The target is an EVE domain-containing protein from Eubacteriales.

Target sequence: MRKFLTPFNINKYDAISAYNSLDEIDWTIRTKMKVGDEVYFYCSNPIQKVLMKGVVTKAEVTFDEMIDDSKFYKNEKDVKVDNGRNYIRIKILNIYSKDKSDLLTFEYLKDNGLKGYIQSAQMLDKNKELYDYINKVDNM

Starting binder: GLDKLSDKEKYEFFKEVIKELKKLAKTKRSKRLLEDIEQLLSLLEKAIKREEKGEDYEEYSPPYGIYPPEVYAQMIVDVIEKFEEEVKASQ

Structure prediction before any mutation:
Amino acid sequence: MRKFLTPFNINKYDAISAYNSLDEIDWTIRTKMKVGDEVYFYCSNPIQKVLMKGVVTKAEVTFDEMIDDSKFYKNEKDVKVDNGRNYIRIKILNIYSKDKSDLLTFEYLKDNGLKGYIQSAQMLDKNKELYDYINKVDNM
Amino acid sequence: GLDKLSDKEKYEFFKEVIKELKKLAKTKRSKRLLEDIEQLLSLLEKAIKREEKGEDYEEYSPPYGIYPPEVYAQMIVDVIEKFEEEVKASQ
């Protein structure tokens, strides 16, 4: 089982509201993932914290199979369109309490192995210090 | 001020500011904030180039943490303010 850290832009897509309403969401993440891989969602500027954890339930979701989450986009132009690409289906496992998410801030992550700003999904298996820290907080 | 500068002019301005901040980074935290500013400057430069080329960034399709130049420029300002607070507090 692999673990990934991936950013999301709440100013374009309200993933927090989406996961409060839907159990699963189909993501445009380019990184190859497999069923059972775990994903930590980092909310980028302005919040700058890991807020949620999910698990991949389907690695190759076609546009026709996609769950309708269009109402959670801030701008209709950014809603998913059929471009022949597959999506990654991720089921929510945890929306963290304030106590946990406050330990998963950009500054705390930087103190514990994060090398810089998070622009795309990254495999935590290659960063043992960060992997161990996030797992420690997750299991509290 | 900064509102009047183009994105490229802001980039060059921040490069000069960084030279001065290097002289002031004495604490562990101020050195880390300076590293963050330097990384954000690199991201600003990349964002400017993306806009100039009009590139379609499928890899960067929403939702993810890639921003237009004006957002990176504001992030640089915000971290410089934190840097200045740290320097003042360490006197």

Every structure and binding outcome described here is a computational prediction, not a measurement.

With the starting binder as the reference, the design to beat, what does L43V in its second helix do?

Prediction: The modelled interaction gets weaker. Binder L43 rests against target Y117 and Q119, and the shorter valine may not reach them. The mutant cannot be placed reliably on the target, so its contacts are unknown.

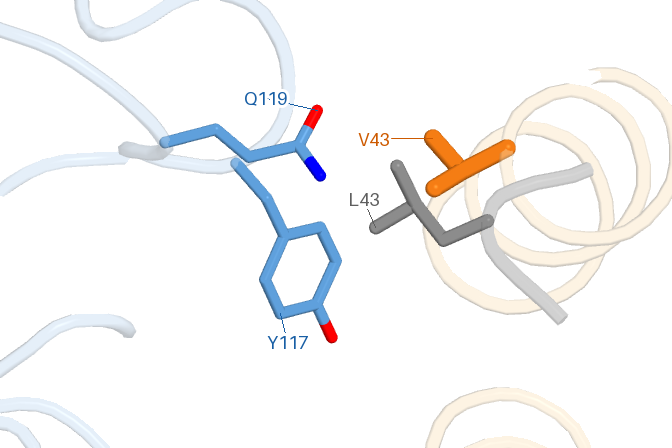
L43V beside target Y117 and Q119, with the old side chain gray, the new one orange and target residues blue. Only one of the repeated predictions is pictured each time, with dashes for its possible hydrogen bonds; the text counts only contacts that most of the models share.

How does I66L, in the binder's loop between the second and third helices, fare?

Prediction: Computed affinity is lower. Binder I66 only grazes target Q119, and the mutant's placement is uncertain. The contacts do not explain why moving a side-chain branch matters here.

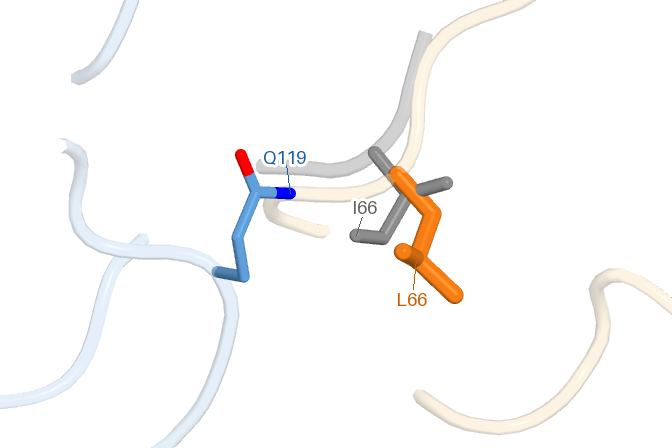
I66L with target Q119.

What happens with R32Y in the binder's second helix?

Prediction: The swap lowers predicted affinity. Binder R32 forms a salt bridge with target D111, which uncharged tyrosine cannot do. That is a plausible cause, though the mutant yields no dependable model of the complex.

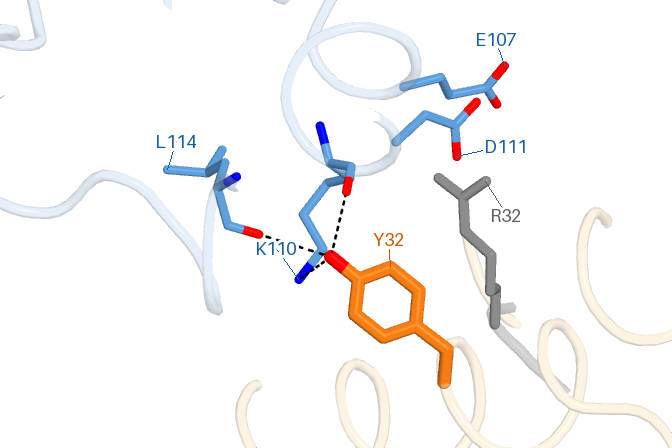
R32Y among target E107, K110, D111 and L114.

Further along that helix, what is the effect of Q39M?

Prediction: The modelled interaction weakens. Binder Q39 lies against target G116 and Y117 and hydrogen-bonds to the latter's backbone. Methionine lacks the amide and probably forfeits that bond, although where this mutant sits is unclear.

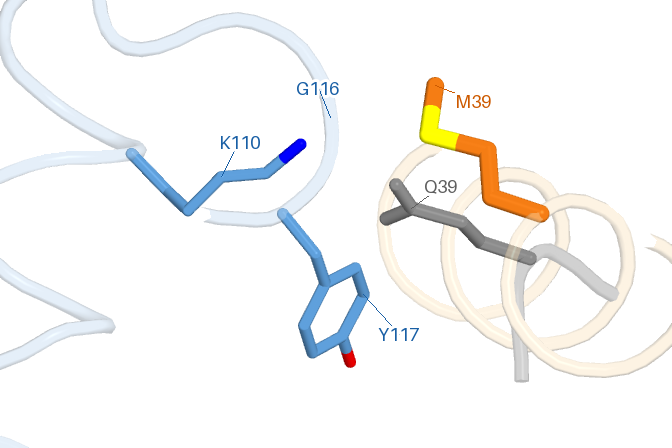
Q39M with target K110, G116 and Y117.

Next door in the binder, how does L40I compare with the reference?

Prediction: Its predicted affinity is lower. Binder L40 leans on target Y117. With no trustworthy placement for the mutant, one can only infer that branching closer to the backbone suits the ring, or the helix, less well.

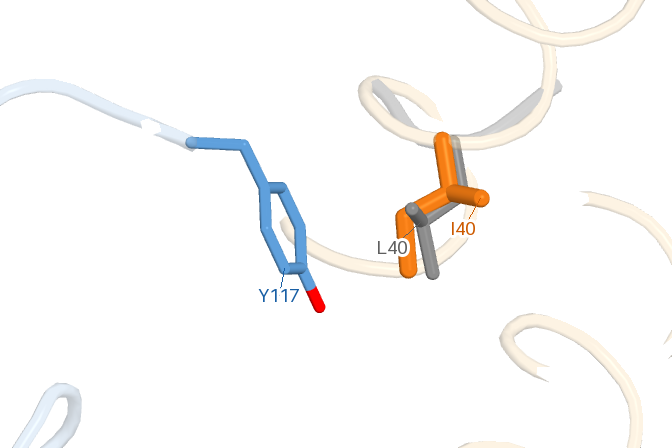
L40I laid onto the reference's pose, beside target Y117.

What about a charge at the same position, with L40K?

Prediction: Here too the modelled interaction gets weaker. The mutant has no well-defined position on the target. Since both isoleucine and lysine fall short, leucine's shape and nonpolar character probably both count against target Y117.

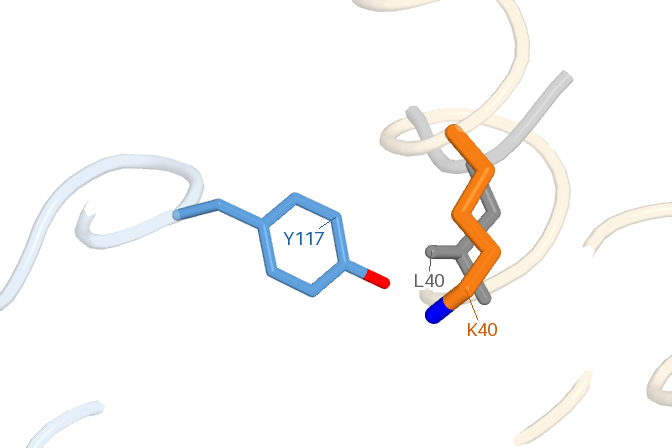
L40K with target Y117.

Back in the binder's loop, what does P63N do?

Prediction: Computed affinity is far higher, and this mutant becomes the reference. Proline touches target F8 and W27, whereas asparagine sits against target W27, T28 and I29 and hydrogen-bonds to T28. Binder P62 also gains a backbone-to-backbone hydrogen bond with target N9, while binder L43 loses contact with target Q119. Replacing the rigid ring with an amide may let the loop settle against polar partners.

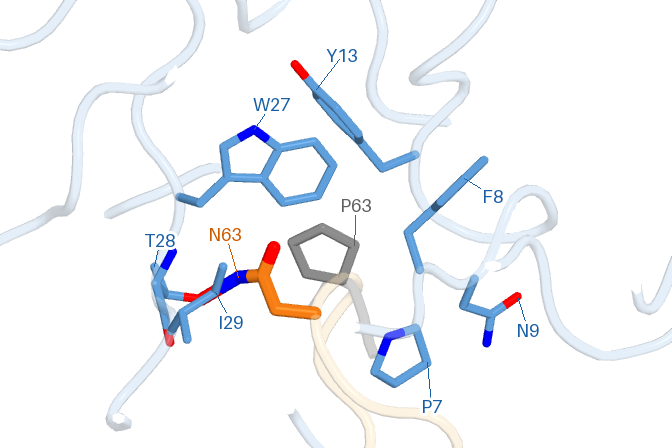
P63N among target F8, N9, W27, T28 and I29.

With binder N63 in place, what comes of Q39E?

Prediction: The modelled interaction gets stronger, so the reference now carries P63N+Q39E. Before the swap, binder Q39 touches target Y117 and hydrogen-bonds to the backbone of target K115. Glutamate contacts target G116 and Y117 and bonds to the Y117 backbone, as glutamine does in the starting binder. A carboxylate is a strong hydrogen-bond acceptor and may hold that arrangement more firmly.

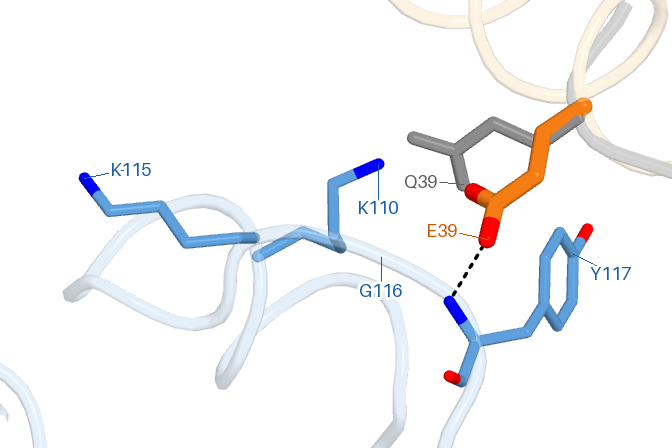
Q39E with target K110, K115, G116 and Y117.

How does the binder's loop respond to Y64S?

Prediction: Computed affinity is about the same, and the reference stands. Tyrosine hydrogen-bonds to target R30 and touches target S120, while serine merely brushes target P7, N9 and Q119. Binder E58 also loses its packing and salt bridge with target R30. These contacts apparently contribute little on balance.

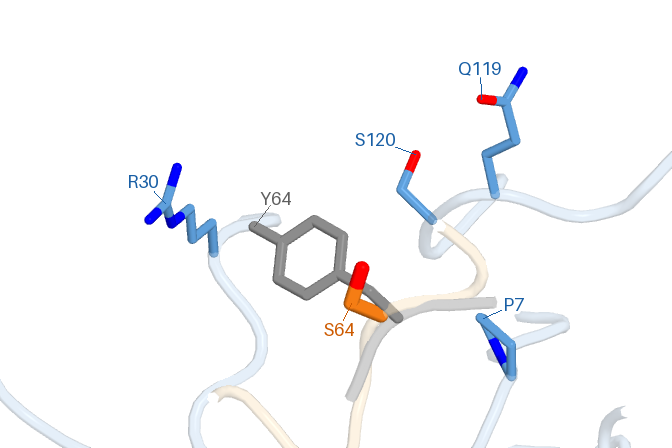
Y64S with target P7, R30, Q119 and S120.

What follows from R32H in the binder's second helix?

Prediction: The result is a weaker modelled interaction. In the reference, binder R32 forms salt bridges with target E107 and D111; histidine scarcely reaches D111. Together with the tyrosine mutant, this suggests that the acidic patch favors a long, positively charged side chain.

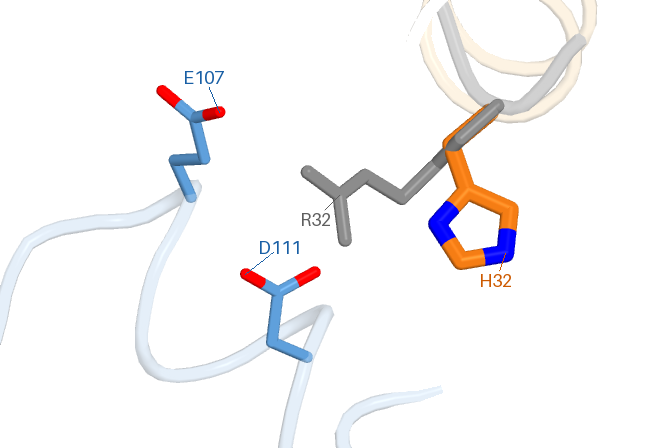
R32H beside target E107 and D111.

In the binder's third helix, what does V79L change?

Prediction: It lowers predicted affinity. Valine and leucine alike make only glancing contact with target Y117, and binder E58 stops packing against target R30. The contacts offer no clear explanation, since Y64S loses that packing too at no evident cost.

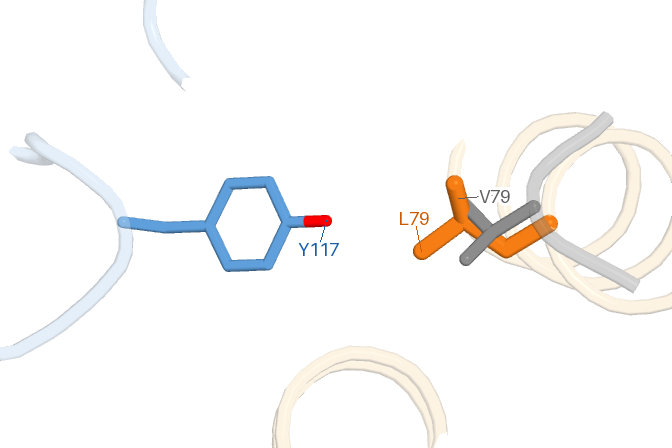
V79L with target Y117.

What if the binder takes an aromatic ring through E39F?

Prediction: The modelled interaction gets far weaker. Phenylalanine still lies against target G116 and Y117 but lacks glutamate's hydrogen bond to the Y117 backbone. Binder L43 shifts from target Y117 to Q119, and a new salt bridge between binder K82 and target E107 does not compensate. As with methionine, the likely lesson is that this position needs a polar group as well as packing.

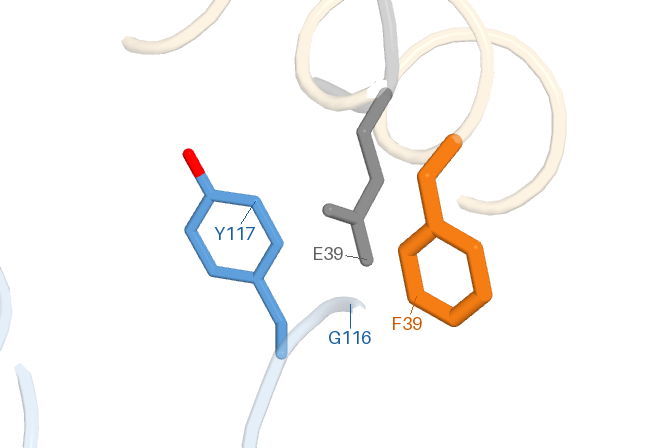
E39F beside target G116 and Y117.

How does E58I, in the binder's loop, turn out?

Prediction: The modelled interaction is essentially unchanged, and the swap is not kept. Glutamate packs against target R30 and forms a salt bridge with it; isoleucine makes no lasting contact. The backbone of binder Y60 also loses a hydrogen bond to target K12. Again, this particular salt bridge seems dispensable.

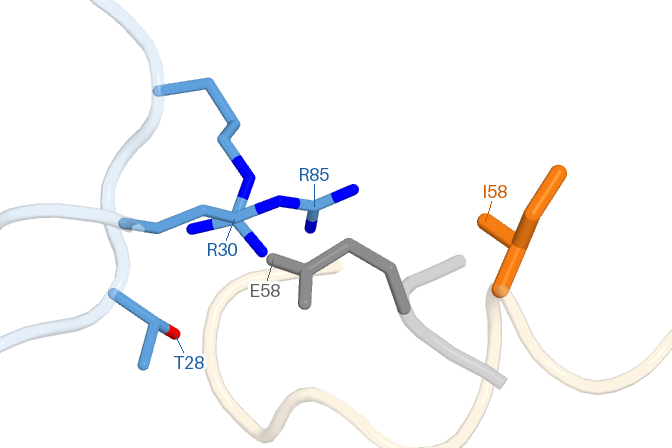
E58I with target T28, R30 and R85.

What does P62V, just before binder N63, bring?

Prediction: Computed affinity is higher, and the swap joins the reference. Valine keeps proline's backbone hydrogen bond with target N9 and its contacts with target Y13 and Y73, but no longer touches target K12. Binder E58 loses its packing against target R30. No added contact explains the gain; perhaps a less constrained backbone fits the site more comfortably.

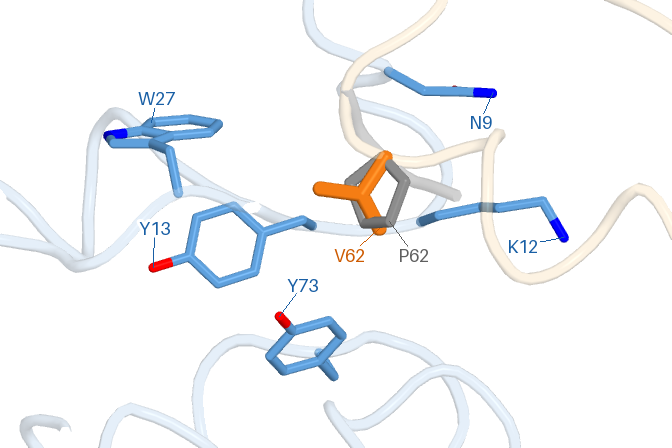
P62V among target N9, K12, Y13, W27 and Y73.

Earlier in the binder's loop, what is the effect of Y57D?

Prediction: Computed affinity stays about level, so the reference is retained. Neither tyrosine nor aspartate touches the target consistently, which probably explains why so different a side chain matters so little.

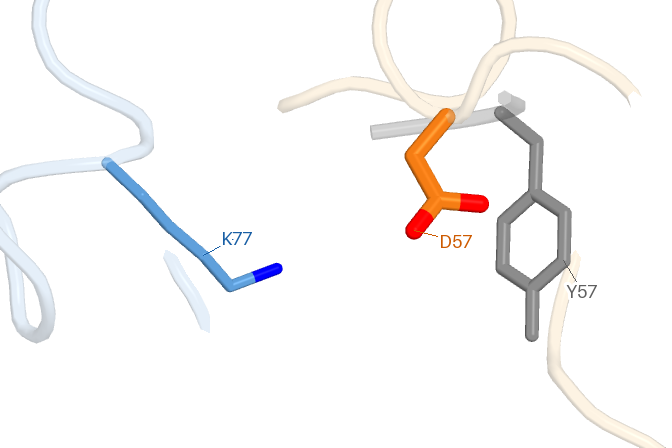
Y57D with target K77.

How does R29F, in the binder's second helix, fare?

Prediction: This mutant's predicted affinity is far lower. Binder R29 forms a salt bridge with target E107, which phenylalanine only skims. Binder K82 pairs with E107 instead without making up the loss, suggesting that it matters where the positive charge comes from.

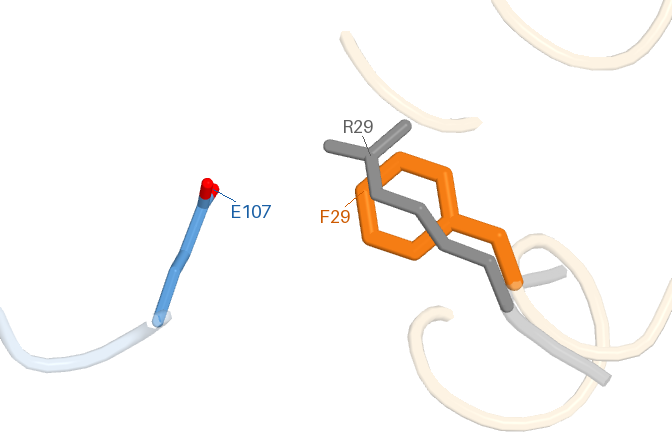
R29F beside target E107.

The best design overall is Q39E+P62V+P63N, with a confidently modelled interface and far higher predicted affinity than the starting binder.

Final binder: GLDKLSDKEKYEFFKEVIKELKKLAKTKRSKRLLEDIEELLSLLEKAIKREEKGEDYEEYSVNYGIYPPEVYAQMIVDVIEKFEEEVKASQ

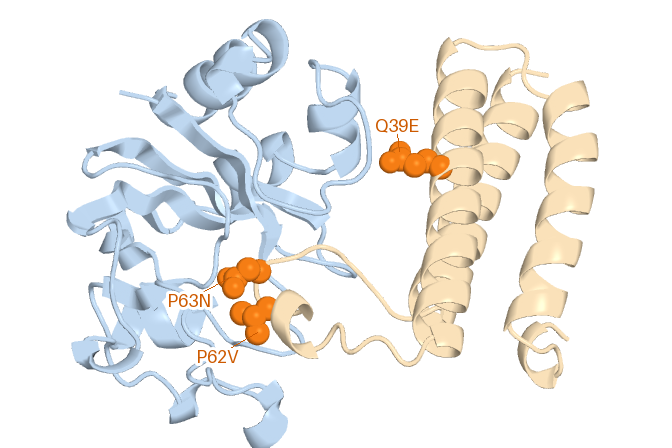
The whole final complex, with the target pale blue, the binder pale orange and the side chains of Q39E+P62V+P63N as orange spheres.

The predictions favor a binder helix that matches the target's charges and surrounds target Y117. Arginines at binder positions 29 and 32 pair with target E107 and D111, while binder D36, never swapped, pairs with target K110. At binder position 39, glutamate does best among the residues tried, hydrogen-bonding to the backbone of target Y117. Leucines are preferred at binder positions 40 and 43, against that same tyrosine.

In the binder's loop, the predictions favor valine over proline at 62, beside target Y13 and Y73, and above all asparagine at 63, bonded to target T28. Binder I66, against target Q119, is best left alone, as is binder V79, for unclear reasons. Binder G65, Y67 and M75 also make contacts but are untested, whereas positions 57, 58 and 64 tolerate the swaps tried.

The models argue against replacing either of those arginines with a neutral ring, putting a nonpolar side chain at binder position 39, or trading the leucines next to target Y117 for beta-branched residues or, at position 40, lysine.